Nanobody replacements against a bacterial thioredoxin-like protein

The target was a bacterial thioredoxin-like fold domain-containing protein, possibly represented here by a single domain. Its site combined exposed loops with a largely hydrophobic helical patch.

Target sequence: MEIRVLGPGCPPCDMLMQRTMAVLSELGIRADIRHVTDIAAIADYGVVSTPALIIDGVVKSVGSVPSPDRIAGWLDEATRERGEGED

Starting nanobody: QVQLQESGGGLVQAGGSLRLSCAASGRTFSIYKAGWFRQAPGKEREFVAAISWSSGSTNYADSVKGRFTISRDNAKNTVYLQMNSLKPEDTAVYYCAALYQHGGRGALLYWGQGTQVTVSS

Co-folded model of the target and the binder:
Amino acid sequence: MEIRVLGPGCPPCDMLMQRTMAVLSELGIRADIRHVTDIAAIADYGVVSTPALIIDGVVKSVGSVPSPDRIAGWLDEATRERGEGED
Amino acid sequence: QVQLQESGGGLVQAGGSLRLSCAASGRTFSIYKAGWFRQAPGKEREFVAAISWSSGSTNYADSVKGRFTISRDNAKNTVYLQMNSLKPEDTAVYYCAALYQHGGRGALLYWGQGTQVTVSS
Repeated sequence: MEIRVLGPGCPPCDMLMQRTMAVLSELGIRADIRHVTDIAAIADYGVVSTPALIIDGVVKSVGSVPSPDRIAGWLDEATRERGEGED
Repeated sequence: QVQLQESGGGLVQAGGSLRLSCAASGRTFSIYKAGWFRQAPGKEREFVAAISWSSGSTNYADSVKGRFTISRDNAKNTVYLQMNSLKPEDTAVYYCAALYQHGGRGALLYWGQGTQVTVSS
């Protein structure tokens, strides 16, 4: 599972990064999570609002810090799509 | 809310120089990062140079290293691109972009409308 948090290192961007890691740990999900701060990389994703949360290349949220419950829902969905949580 | 305006483009002979400017208008916000991108006809927009506002750290595309210099003026909220040793391959529309602080919510990415640079042989 690939996770990217987009943003220039602002406080909400750091909050989203930490919150996502906490939910990953709580659910026992292994993921490659990185904070993308480079303006060229952020532009390539096509988003204009940060922080942004990207899971397996799909934009899940822009311009806010989602609740832990919302992040957990997206992570569970991603595990089902990979077949890890199926059945 | 923030508007970015590029200037300084034009026609120049190969080996020549141009200096692009990008000034922000509208409500003044703190800049996190700014950069220059370019798009030649029939090609995708490509990265040219970026600057981190707080540290002043710069990053360049390999194709422009040693020839182009990005800089900033904090007092004027202005970003510059000094382009030296220009080549016909540098012909493109040049766009500035900036990530601005947006209250306590994060940053917004703003784009200018572009300025044409044409390098003739």

Every structure was computed, and every binding outcome was inferred from those models without measurement. Numbering ran sequentially along each chain, not by an antibody scheme.

Initially, the nanobody's CDR1 loop placed Tyr32 against target Pro8 and Cys10, while its framework residues Phe37, Phe47 and Trp111 together covered target Ala40 and Ala43. In CDR3, Ala107 and Leu109 formed backbone hydrogen bonds with target Thr50 and Val48, respectively. Each trial made replacements in the template, meaning the best nanobody so far. Because replacements came in groups, their individual effects could only be inferred.

Trial 1 combined p.Gly104Glu, p.Gly106Ala and p.Ala107Arg, and predicted binding was greatly reduced. In the template's CDR3, both glycines grazed target Pro12, and Ala107 rested on target Pro8. The variant could not be placed reliably, perhaps because the larger side chains crowded this close approach.

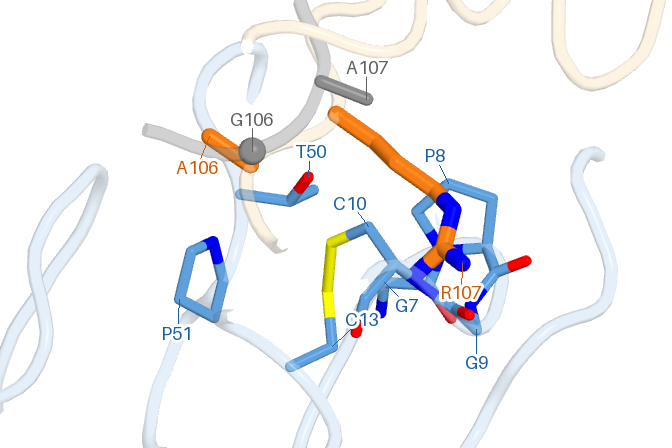
Replacements p.Ala107Arg and p.Gly106Ala are overlaid on the template's pose near target Pro8, Cys10 and Thr50, with old side chains gray, new ones orange and target residues blue. Dashes in these pictures mark polar contacts in a single prediction; the text counts only contacts that most of the models share.

In trial 2, p.Tyr32Ala, p.Ala34Val and p.Gly106Gln gave a large predicted loss. Alanine removed the ring covering target Pro8 and Cys10, valine added bulk near target Ile39, and glutamine replaced a glycine skimming the target's loops. No dependable pose emerged to distinguish these effects.

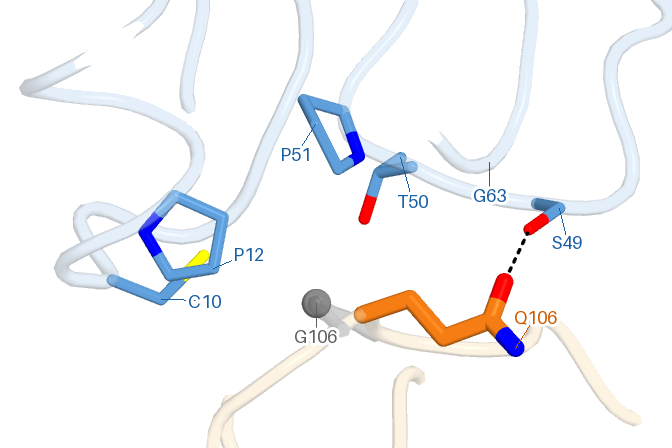
Replacement p.Gly106Gln is shown with target Cys10, Pro12, Thr50 and Pro51.

Trial 3, with p.Gly35Val, p.Arg105Leu and p.Ala107Leu, was predicted to bind far worse. Nanobody Gly35 and Arg105 had made only glancing contacts, whereas Ala107 had been held against target Pro8 and Thr50. Leucine may have been too large there, although the new arrangement was uncertain.

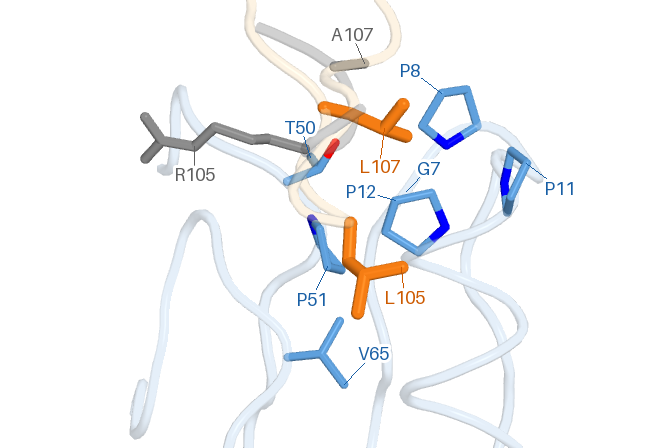
Replacements p.Ala107Leu and p.Arg105Leu are overlaid on the template's pose near target Pro8, Pro12 and Thr50.

Trial 4 introduced p.Ala34Phe, p.Gly35Ser and p.Leu109Val, a set predicted to be severely damaging. Both CDR1 positions had bordered target Ile39, and nanobody Leu109 had nestled against target Ile39, Ala43 and Val48. The shorter valine might not have reached across that patch, but no trustworthy pose was obtained.

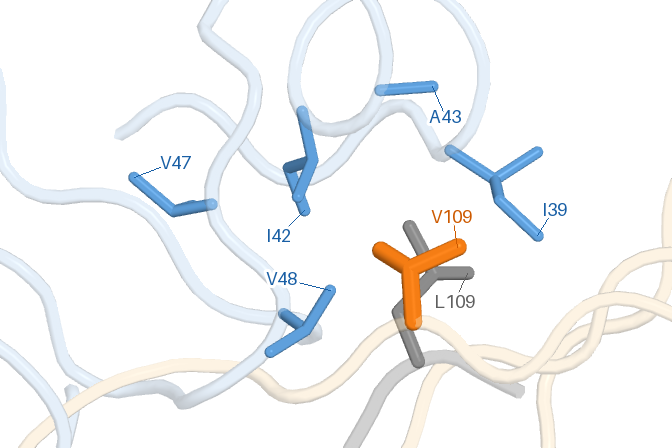
Replacement p.Leu109Val is overlaid on the template's pose beside target Ile39, Ala43 and Val48.

With p.Asn59Pro, p.Arg105Thr and p.Leu109Glu in trial 5, predicted binding was sharply reduced. Glutamate put a charge where leucine had met the hydrophobic patch, and burying charge is usually costly. Proline could also have distorted CDR2 near target Asp38. The new contacts were unresolved.

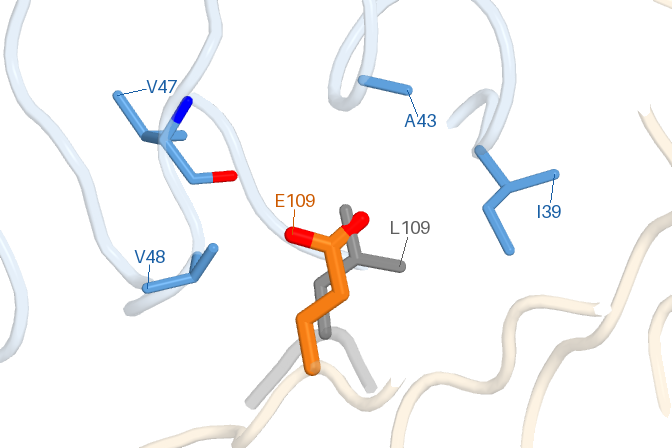
Replacement p.Leu109Glu is overlaid on the template's pose beside target Ile39, Ala43 and Val48.

Trial 6 made p.Gly104Glu, p.Arg105Asn and p.Ala107Val, for a large predicted loss. The first two positions had only brushed the target's surface around Pro12. Placement became unreliable, possibly because even valine was too bulky where alanine had met target Pro8 and Thr50.

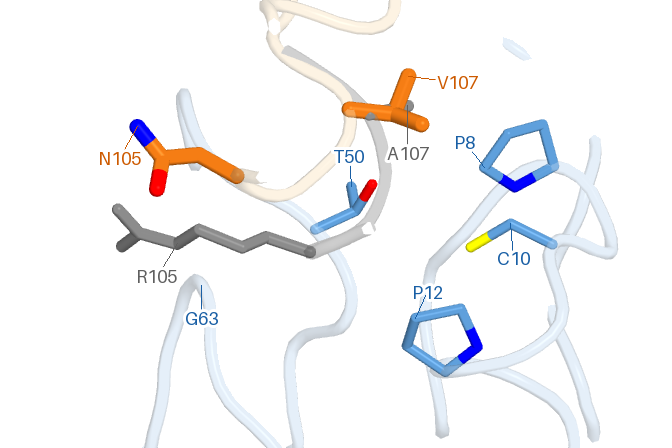
Replacements p.Ala107Val and p.Arg105Asn are shown with target Pro8, Pro12 and Thr50.

Trial 7 brought together p.Tyr32Trp, p.Gly106Ser and p.Leu108Glu, and was predicted to bind worse. It enlarged the ring facing target Pro8 and Cys10, removed a flexible CDR3 glycine, and introduced charge where leucine had touched target Ser49. Without a credible pose, the cause remained open.

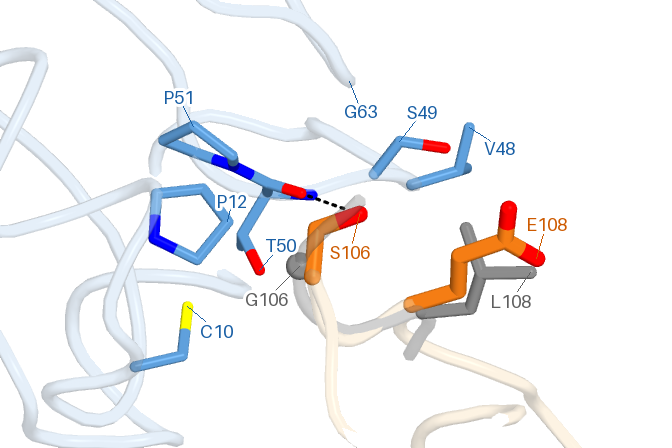
Replacements p.Gly106Ser and p.Leu108Glu are shown with target Cys10, Ser49 and Thr50.

In trial 8, p.Tyr32Leu, p.Gly104Ser and p.Arg105Lys reduced predicted binding. The CDR3 replacements affected light contacts, while nanobody Tyr32 had lain against target Pro8. Aromatic rings often stack well on proline, so leucine may have been a poorer partner, though the variant's placement was uncertain.

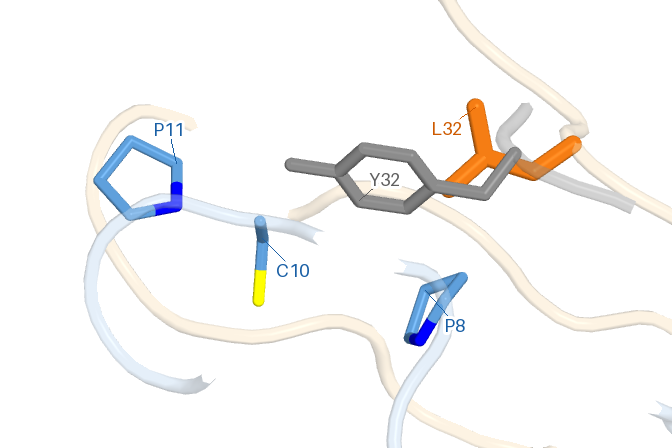
Replacement p.Tyr32Leu is shown with target Pro8, Cys10 and Pro11.

Trial 9, comprising p.Gly104His, p.Leu108Phe and p.Leu109Ser, was predicted to be highly damaging. Rings were added at positions facing target Pro12 and Ser49, and the small, polar serine probably could not replace leucine on target Ile39, Ala43 and Val48. No clear binding arrangement was found.

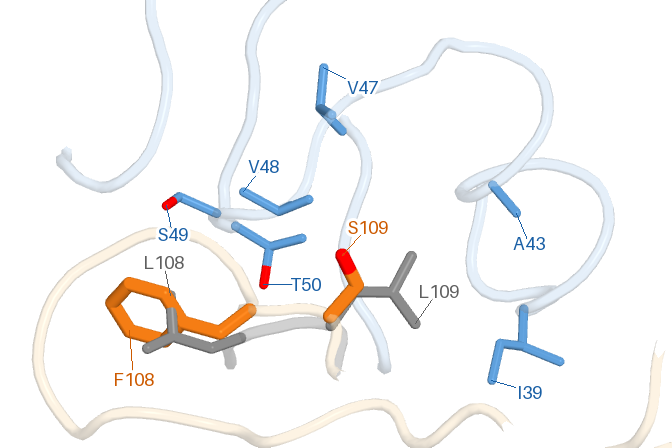
Replacements p.Leu109Ser and p.Leu108Phe are overlaid on the template's pose near target Ile39, Val48 and Ser49.

Trial 10 used p.Lys33Arg, p.Leu99Ile and p.Leu109Gln, and the predicted loss was large. Nanobody Lys33 had leaned on target Pro8 and Thr37, and both leucines on target Ile39. Altered branching and a polar amide may have spoiled that packing, but the pose was unreliable. The starting design was still the template.

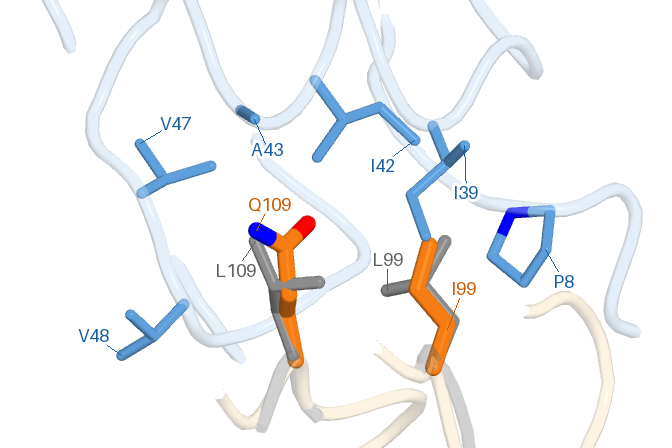
Replacements p.Leu109Gln and p.Leu99Ile are overlaid on the template's pose near target Pro8, Ile39 and Val48.

Trial 11 combined p.Lys33Glu, p.Ser52Lys and p.Leu108Asn, and predicted binding was improved. In CDR2, Ser52 had lacked a lasting contact, whereas Lys52 formed a salt bridge with target Asp38. Nanobody Glu33 traded lysine's contacts for packing against target Ile39 and a hydrogen bond to its backbone. These gains apparently outweighed both the glutamate's nearness to the like-charged Asp38 and the lighter touch of nanobody Asn108 on target Ser49. All three replacements entered the template.

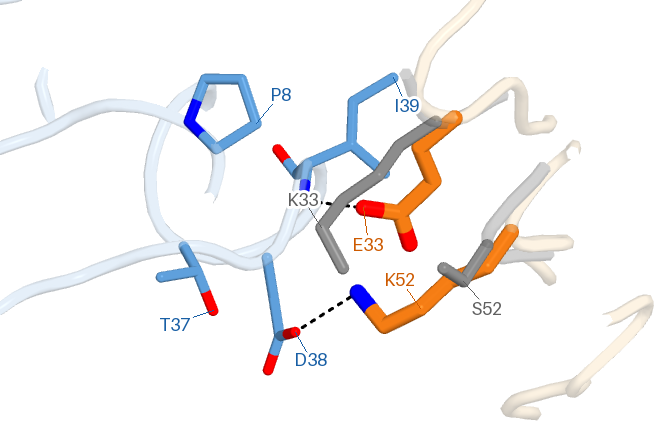
Replacements p.Lys33Glu and p.Ser52Lys are shown with target Pro8, Thr37, Asp38 and Ile39.

In trial 12, p.Ala34Val, p.Ala97Ile and p.Ala107Ser gave a predicted loss. Nanobody Val34 still only grazed target Ile39, while Ile97 met it more fully than alanine had. Nanobody Ser107 kept alanine's contacts and added a hydrogen bond to target Thr50, and nanobody Asn108 gained one to target Ser49. These contacts did not explain the loss, and the template stood.

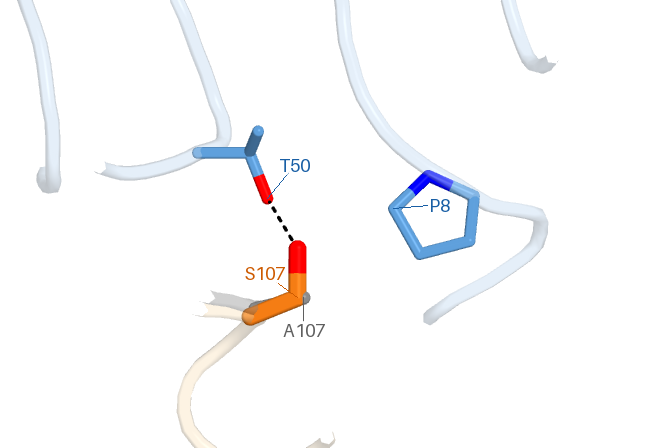
Replacement p.Ala107Ser is shown with target Pro8 and Thr50.

Trial 13, with p.Ala50Lys, p.Leu99Lys and p.Gly106Ala, was predicted to bind far worse. Both lysines replaced nonpolar residues beside target Ile39, plausibly a poor setting for charge, and alanine may have restricted CDR3. The variant had no dependable pose and was set aside.

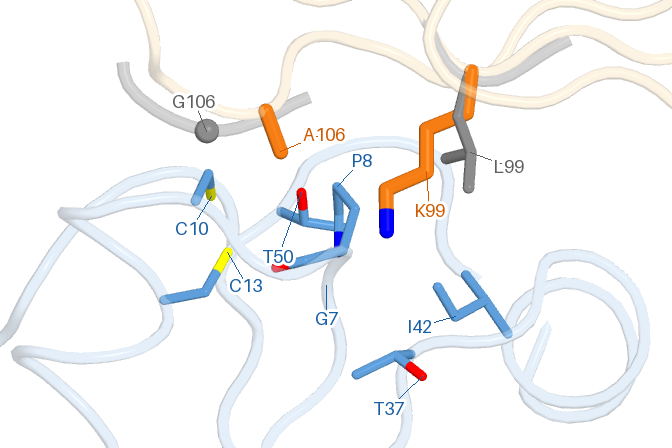
Replacements p.Gly106Ala and p.Leu99Lys are overlaid on the template's pose near target Pro8, Cys10 and Ile42.

Trial 14 introduced p.Ser54Arg, p.Arg105Gly and p.Leu109Tyr, a set predicted to be advantageous. Tyrosine preserved leucine's contacts, reached target Ile42 and hydrogen-bonded to the backbone of target Ile39, suggesting that a ring with a polar tip suited this patch. Nanobody position 54 still lacked a stable contact, and position 105 still touched only lightly. Elsewhere in CDR3, His102 gained a hydrogen bond to the backbone of target Thr50, and Asn108 one to target Ser49, perhaps because glycine let the loop settle. This variant became the template.

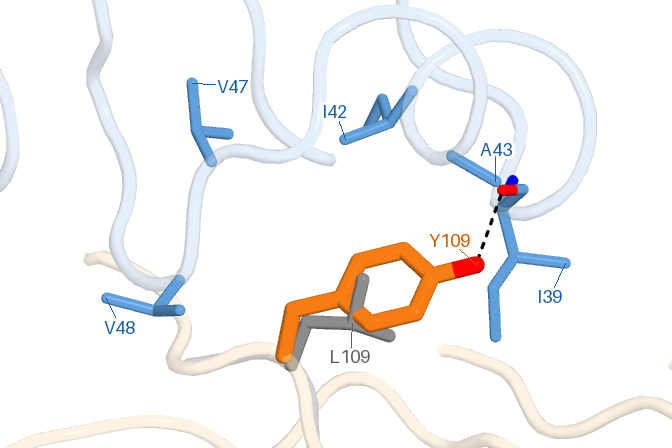
Replacement p.Leu109Tyr is shown with target Ile39, Ile42, Ala43 and Val48.

With p.Glu33Arg, p.Asn108Tyr and p.Tyr109Phe in trial 15, predicted binding was reduced. Nanobody positions 33 and 109 still lay against target Ile39 but lost their hydrogen bonds to its backbone, the arginine bonding to the backbone of target Pro8 instead. Nanobody Tyr108 touched target Ser49 without asparagine's hydrogen bond, and the salt bridge to target Asp38 disappeared. Losing these polar links probably mattered, and the template was retained.

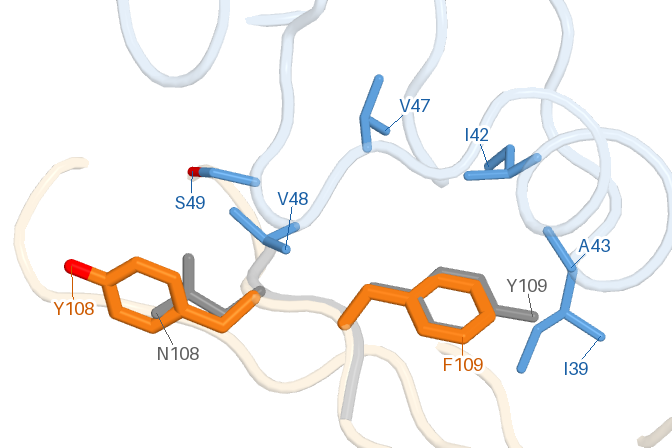
Replacements p.Tyr109Phe and p.Asn108Tyr are shown with target Ile39, Val48 and Ser49.

Trial 16 made p.Ser30Gly, p.Leu99Met and p.Gly103Leu, for a predicted gain. In CDR3, Leu99 had rested on target Ile39, whereas the longer, flexible methionine also reached target Pro8 and Ile42. Nanobody positions 30 and 103 had no persistent contact before or after, so broader packing was the likeliest explanation, though indirect effects remained possible. All three replacements were kept.

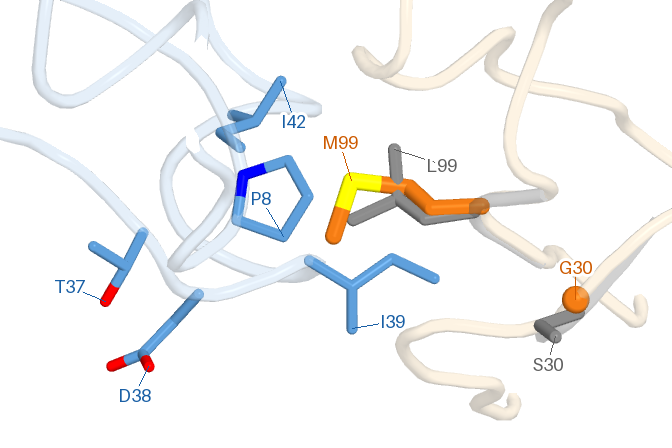
Replacements p.Leu99Met and p.Ser30Gly are shown with target Pro8, Ile39 and Ile42.

The best design carried the replacements of trials 11, 14 and 16. It had a confidently modelled interface and was predicted to bind far better than the starting nanobody.

Final nanobody: QVQLQESGGGLVQAGGSLRLSCAASGRTFGIYEAGWFRQAPGKEREFVAAIKWRSGSTNYADSVKGRFTISRDNAKNTVYLQMNSLKPEDTAVYYCAAMYQHLGGGANYYWGQGTQVTVSS

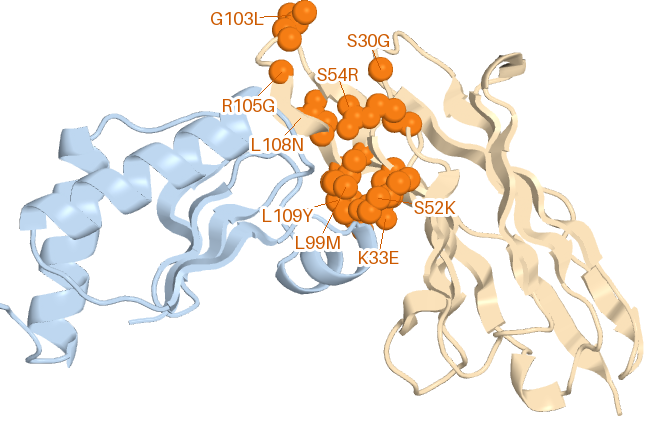
The final complex shows the target in pale blue and the nanobody in pale orange, with side chains that differ from the start as orange spheres.

Overall, the predictions favored hydrophobic cover around target Ile39 and Ile42 from nanobody Met99 and Tyr109, alongside the aromatic Tyr32, Phe37, Phe47 and Trp111. They also favored polar anchors: nanobody Lys52 paired with target Asp38, nanobody Glu33 and Tyr109 bonded to the backbone of target Ile39, and CDR3 bonded along target Val48 to Thr50. Although no replacement was tested alone, the disfavored combinations argued against enlarging nanobody Gly106 or Ala107, replacing its Tyr32, charging its position 99, or putting a small or nonaromatic polar side chain at its position 109.